# Mutations in an antibody Fv designed against a SUI1 domain-containing protein

The starting design was an antibody Fv that sat, mainly through its VH loops, against a helical surface and adjoining loops of a eukaryotic SUI1 domain-containing protein. Every structure here was modelled, and every outcome was a prediction from those models rather than a measurement.

Target: MLLRFICLCALIDAFADAKDDSSIGGGKVHVRVQQRNGRKCLTTVQGLADDLDVKRILKAFKKNFSCNGAIVKDDELGEIIQLSGDQRTNIREFLLDQEICMDAQVVLHGF

Starting design: VH: QVQLKQSGPGLVQPSQSLSITCTVSGFSLASYDTHWVRQSPGKGLEWLGVIEFDGDTYYNTPFTSRLSINKDNSKSQVFFKMNSLQSNDTAIYYCARSRFYRPNYLDYWGQGTLVTVSA VL: DILLTQSPVILSVSPGERVSFSCRASQSIDDNLHWYQQRTNGSPRLLIKYASRLESGIPSRFSGSGSGTDFTLSINSVESEDIADYYCQQEDEDIFTFGAGTKLELK

Modelled complex:
Amino acid sequence: MLLRFICLCALIDAFADAKDDSSIGGGKVHVRVQQRNGRKCLTTVQGLADDLDVKRILKAFKKNFSCNGAIVKDDELGEIIQLSGDQRTNIREFLLDQEICMDAQVVLHGF
Amino acid sequence: QVQLKQSGPGLVQPSQSLSITCTVSGFSLASYDTHWVRQSPGKGLEWLGVIEFDGDTYYNTPFTSRLSINKDNSKSQVFFKMNSLQSNDTAIYYCARSRFYRPNYLDYWGQGTLVTVSA
Amino acid sequence: DILLTQSPVILSVSPGERVSFSCRASQSIDDNLHWYQQRTNGSPRLLIKYASRLESGIPSRFSGSGSGTDFTLSINSVESEDIADYYCQQEDEDIFTFGAGTKLELK
């Protein structure tokens, strides 16, 4: 498993529904929170369009949300942004405000 | 409407400084990088540097010692300053933008500022 | 540094003809090659991004192709408004470089 902050069981479950994404006209962007241990959690972002600079988007997330983060590469899922804390609402608002994707593309998991 | 409006033409004496203001409208400087490119008969289009959406700056190697780019997001203004101009710095200077997450190409350009460095 | 070589320097064609512009990179740049048009007294205008993707608002008579080192911009039926200089551009490690340009003129 390539994600440093996600346990093996959670990683397997976290990516299961990403493989079912068959949307026409563009892939889904999956924003997923996972409990890490105790009070801490991670938020991952998967499925950003392949013409986007994911490093720049991570830089913007870290500054705007005052959080830590990293990019993890997965052979099947591509580049995955990993952020500290529950950033689901912040990420959704940012992606829509910056026109990175459309509302219909954003899928939030682990409400 | 997206616009990048540059301050007017300049005549500059040798060894003096050049200052150009790029005033933008229709978008936020917090969401876009602003690049500076000049055009001369001898060197064609030449990229000078960038101030990124978050304020970080990068300059093309030949210009690092004499180029300074700053911005004020609240005024929608980007400030270009280049020191120690010589006659081969005579060119049209452009500001241009890229979306911060698509930094590879420039989708809108200013009208250009003709700068003539007197002999 | 990556060099972009455009050829020819000048293209002279009759209205309605198909024309092609060449841009060659000194090393592979995958599809990270973009095309601009500059009319007399105008600013550069983005035409094609990523070798083949037409920018919104650009007429469909423009097209682009290529990857790696050899890239082509084409106009399938030249119109008088297409009289301009055409530039290719790439980006590598935050440094932008441009080709020297090809001038399109009508016979």

Numbering is sequential along each chain. Binder residues are marked VH or VL, and all others belong to the target.

VH D33, E52, D54 and D56 formed an acidic patch opposite target R56, K59 and K63. In CDR-H3, VH F100 and Y101 lay on a largely nonpolar surface around target I57, while VH R102 reached target D51.

## Step 1: VH D56->T + VH F100->Y

VH D56 formed a salt bridge with target K59. VH F100 packed against target R56, I57, A60, F94 and Q98, and its backbone hydrogen-bonded to R56. The mutations were predicted to impair binding severely, and no reliable complex emerged. Losing a charge or burying a hydroxyl could have been responsible.

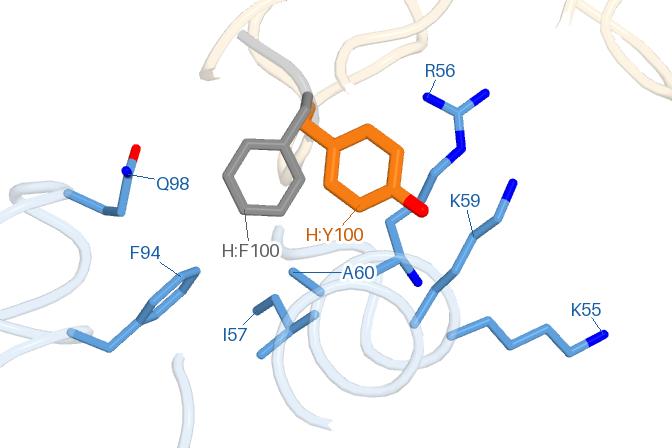
VH F100->Y, overlaid on the parent pose near target I57, A60 and F94, with the old side chain gray, the new one orange and target residues blue. The close-ups each come from a single predicted structure, whose polar contacts are dashed; the text goes by what most predictions agree on, which may be fewer bonds.

## Step 2: VH D54->N + VH D56->N

Both CDR-H2 aspartates paired with target K59, and VH D54 also with K63. The variant was expected to be a much weaker binder, and its placement was uncertain. Asparagine keeps aspartate's shape, which suggested that negative charge mattered at one or both positions.

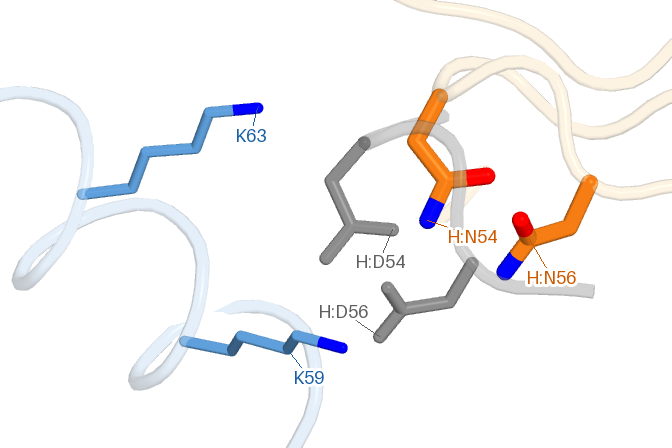
VH D54->N + VH D56->N beside target K59 and K63.

## Step 3: VH F100->E + VH P103->K

VH F100 covered the nonpolar patch, and VH P103 rested against target D53. Replacing them was expected to hurt greatly. No dependable pose remained, perhaps because a carboxylate is costly to bury or because proline had held the loop's shape.

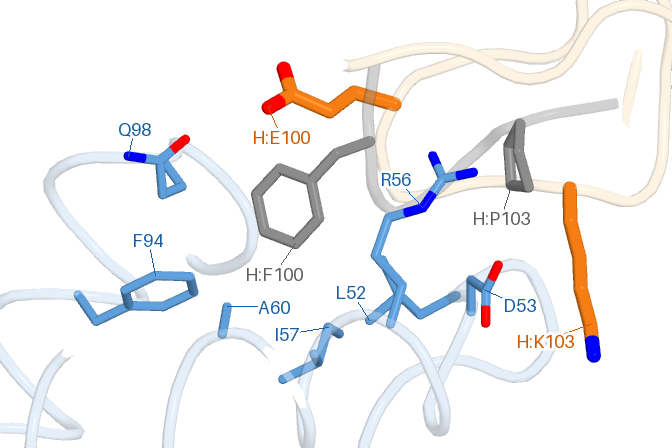
VH F100->E + VH P103->K with target D53, I57 and F94.

## Step 4: VH S31->R + VH Y101->S

VH S31 hydrogen-bonded to target Q98. VH Y101 lay against target L52, I57, Q98 and I100 and hydrogen-bonded to the backbones of D53, Q98 and E99. Far weaker binding was predicted, with no clear docking geometry. Serine probably could not fill the ring's space, although the bulky arginine may also have interfered.

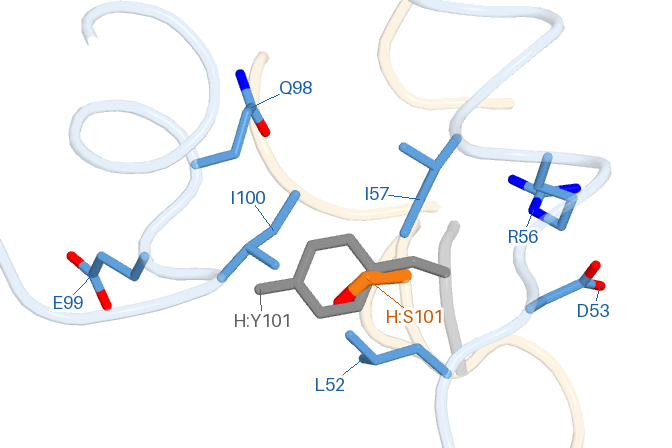
VH Y101->S near target L52, I57 and I100.

## Step 5: VH T34->S + VL D94->N

VH T34 in CDR-H1 had no persistent target contact, and VL D94 in CDR-L3 only grazed target R56. The pair was predicted to improve binding, and the variant became the parent sequence. VH S34 likewise made no lasting contact and VL N94 still grazed R56, so the contacts did not explain the gain.

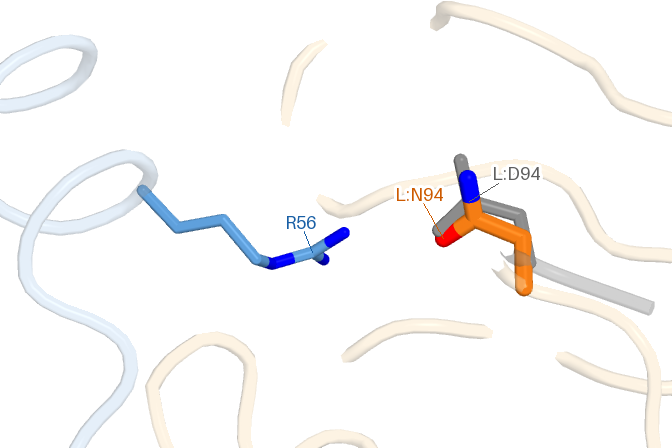
VL D94->N beside target R56.

## Step 6: VH R99->K + VH F100->G

VH R99 hydrogen-bonded to the backbone of target Q98, next to the patch under VH F100. These mutations were expected to hurt badly and left the pose unresolved. Glycine removes the ring and loosens the backbone, plausibly a greater disturbance than exchanging basic residues.

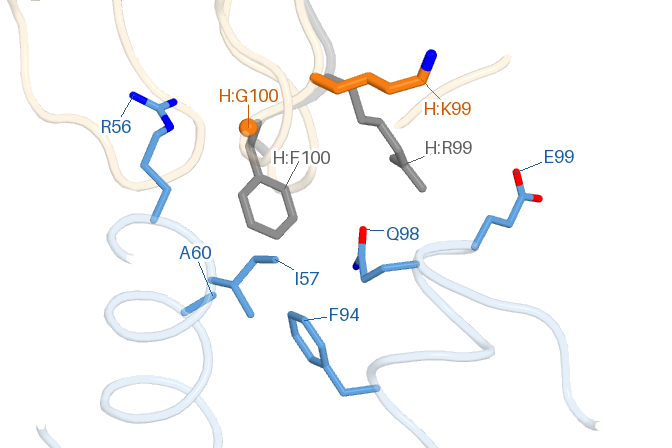
VH R99->K + VH F100->G, overlaid on the parent pose near target I57, F94 and Q98.

## Step 7: VH R102->Y + VL Y50->L

VH R102 formed a salt bridge with target D51 and leaned on L52, while VL Y50 in CDR-L2 scarcely reached D51. The result was expected to be a far weaker binder and could not be placed reliably. Lost charge pairing, a poorly fitting ring or altered VL packing might each have contributed.

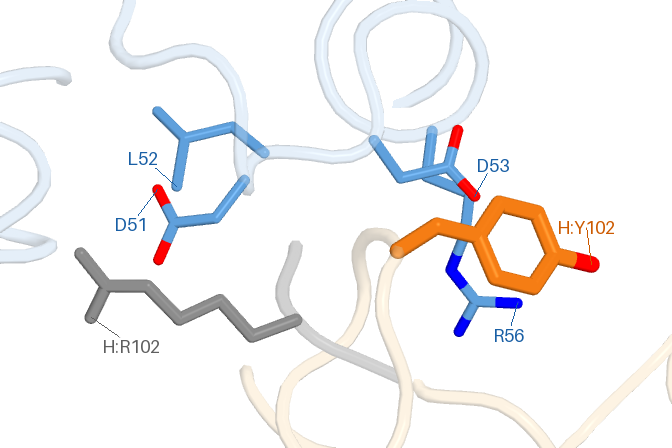
VH R102->Y, overlaid on the parent pose near target D51 and L52.

## Step 8: VH F53->Y + VH Y101->F

VH F53 touched target A60, and VH Y101 combined ring packing with hydrogen bonds to the backbones of target Q98 and E99. Adding one hydroxyl and removing another was predicted to impair binding sharply. Without a trustworthy pose, lost hydrogen bonding at VH 101 and crowding at VH 53 both remained possible causes.

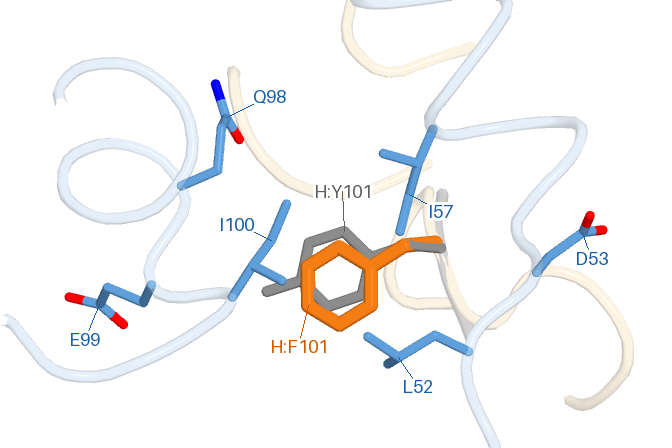
VH Y101->F with target Q98, E99 and I100.

## Step 9: VH F100->I + VL Y50->H

VH F100 lay against target I57 and F94, whereas VL Y50 only brushed target D51. A much weaker binder was expected, and the model found no convincing arrangement. Branched isoleucine may have been a poor substitute for a flat ring, although an effect of the histidine was not excluded.

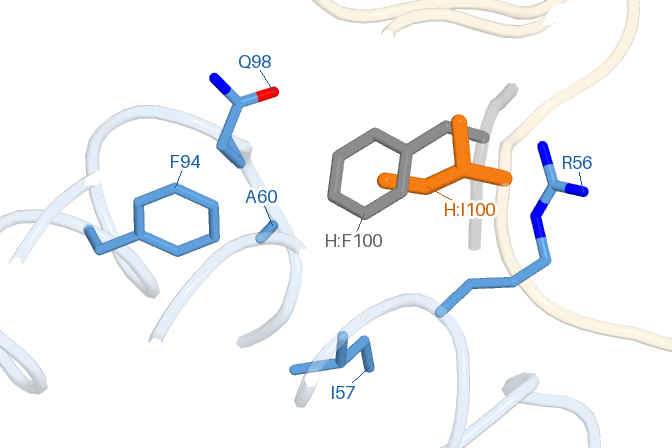
VH F100->I, overlaid on the parent pose near target I57, A60 and F94.

## Step 10: VH D54->A + VH R99->K

In the parent sequence, VH D54 packed and formed a salt bridge with target K59, and VH R99 bonded to the backbone of target Q98. The pair was predicted to impair binding heavily, leaving the new contacts uncertain. As in step 2, thinning the acidic patch was a likely cause.

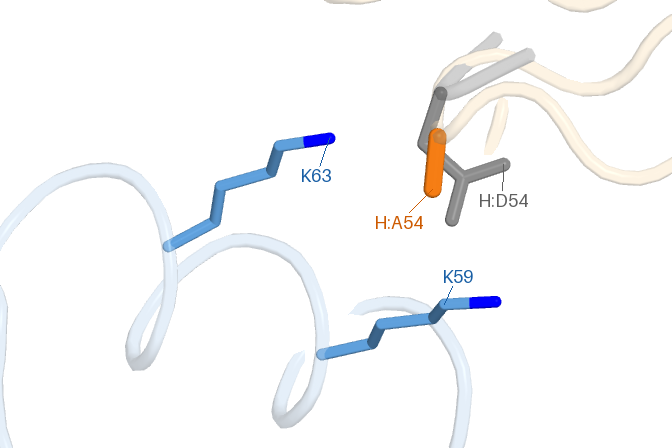
VH D54->A beside target K59 and K63.

## Step 11: VH F100->Y + VH P103->I

VH F100 occupied the nonpolar patch, and VH P103 now met both target D53 and R56. This combination was expected to hurt substantially and gave no credible complex. Its resemblance to step 1 hinted that the hydroxyl fitted poorly, though losing proline could also have reshaped the loop.

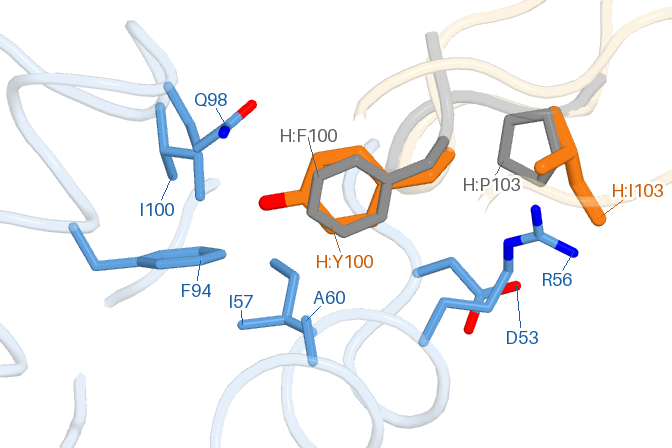
VH F100->Y + VH P103->I, overlaid on the parent pose near target D53, R56 and F94.

## Step 12: VH N104->R + VL D30->G

Neither VH N104 in CDR-H3 nor VL D30 in CDR-L1 contacted the target consistently. Together the mutations were expected to help, and both entered the parent sequence. The new residues made no stable contact either, and VL R53 lost a salt bridge with target D51, leaving the gain unexplained by contacts. A more positive charge may have suited the target's acidic D50–D53 loop at long range.

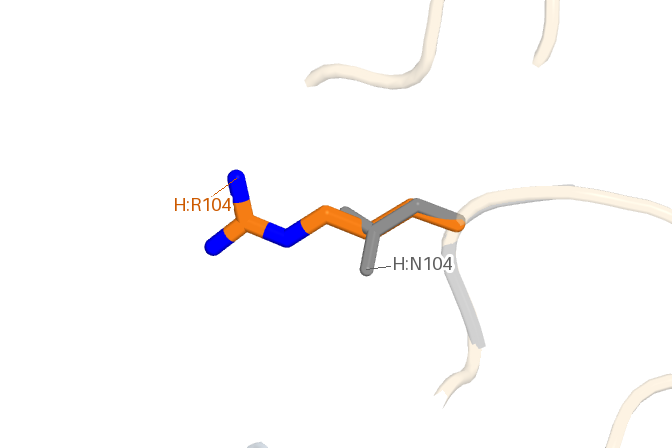
VH N104->R, with the previous binder overlaid on the new pose and no target residue near enough to draw.

## Step 13: VH F53->Y + VH F100->L

Both phenylalanines packed against target R56 and A60, with VH F100 extending to I57, F94 and Q98. The variant was expected to bind far more weakly, and its orientation was unsettled. Leucine may have covered the patch incompletely, or tyrosine may have crowded its edge.

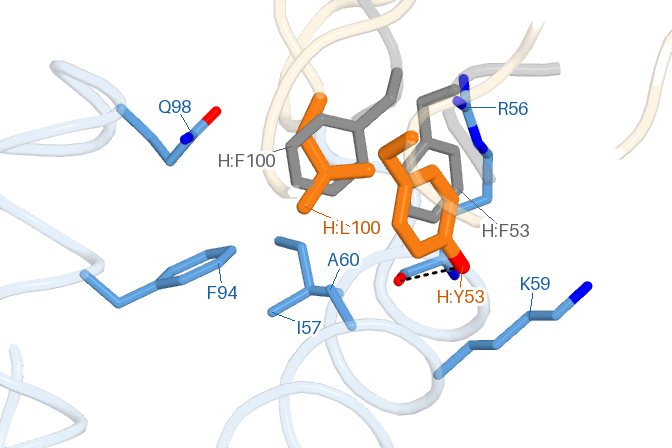
VH F53->Y + VH F100->L with target R56, A60 and F94.

## Step 14: VH R102->L + VH Y108->F

VH R102 paired with target D51 and touched L52, while VH Y108 had no regular target contact. The mutations were predicted to impair binding, though less drastically than those in step 7. VH L102 packed against D51 and L52 but could not form the salt bridge, a plausible reason for the decline. VL R53 regained its pairing with D51, and VH F53 lost contact with target R56.

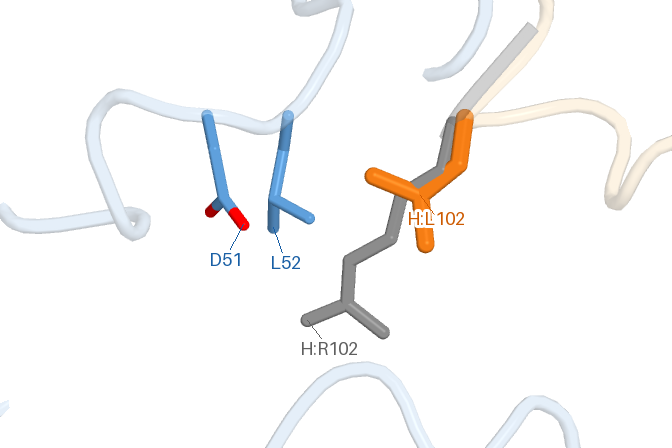
VH R102->L beside target D51 and L52.

## Step 15: VH F53->N + VH R99->K

VH F53 rested on target R56 and A60, and VH R99 bonded to the backbone of target Q98. Predicted binding was essentially unchanged, so the parent sequence was retained. VH N53 hydrogen-bonded to R56, VH K99 hardly reached Q98, and VH F100 lost contact with target I57. VL Y50 gained a hydrogen bond to the backbone of target D51, and VL R53 a salt bridge with D50. The gains and losses may have cancelled.

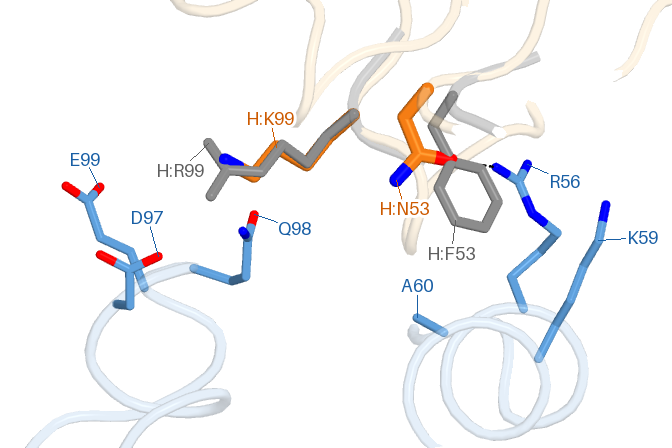
VH F53->N + VH R99->K with target R56, A60 and Q98.

## Step 16: VH F100->L + VH Y101->F

These adjacent rings covered target L52, I57, A60, F94 and I100, with VH Y101 also bonding to the target backbone. Changing both was expected to hurt severely, and no well-defined complex resulted. Reduced packing, loss of the hydroxyl, or both probably contributed.

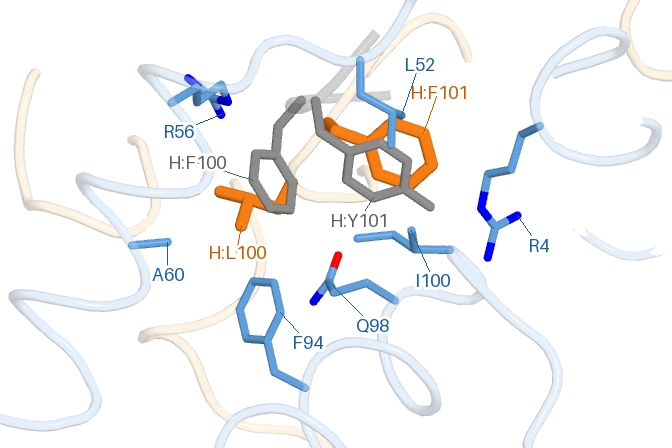
VH F100->L + VH Y101->F near target L52, F94 and I100.

## Final design

The best design carried VH T34->S + VH N104->R + VL D30->G + VL D94->N. It was expected to be a stronger binder than the starting design, and its interface was modelled with confidence.

Final sequence: VH: QVQLKQSGPGLVQPSQSLSITCTVSGFSLASYDSHWVRQSPGKGLEWLGVIEFDGDTYYNTPFTSRLSINKDNSKSQVFFKMNSLQSNDTAIYYCARSRFYRPRYLDYWGQGTLVTVSA VL: DILLTQSPVILSVSPGERVSFSCRASQSIGDNLHWYQQRTNGSPRLLIKYASRLESGIPSRFSGSGSGTDFTLSINSVESEDIADYYCQQEDENIFTFGAGTKLELK

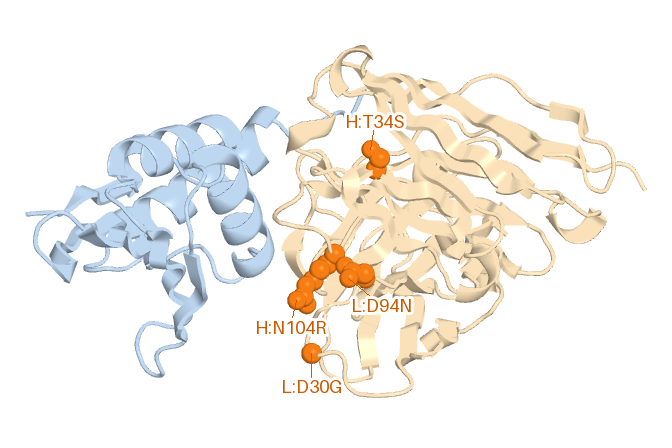
The whole final complex, with the target pale blue, the binder pale orange and side chains that differ from the start as orange spheres.

## What the predictions favored

The predictions favored an aromatic core with complementary charges around it. Phenylalanine at VH 100 covered target I57, A60 and F94, while tyrosine at VH 101 packed against L52 and I100 and reached the backbones of Q98 and E99. Acidic side chains at VH 33, 52, 54 and 56 matched the basic helix bearing target R56, K59 and K63, although only VH 54 and 56 were varied. VH R102 suited target D51, and VH P103 fitted against D53.

Because mutations came in pairs, individual effects remained inferences. The models argued against neutralizing VH D54 or D56 and against replacing any of VH F100 through P103, even conservatively. Asparagine at VH 53 and lysine at VH 99 were tolerated together. The predicted gains came from positions with little or no target contact, with the core left intact.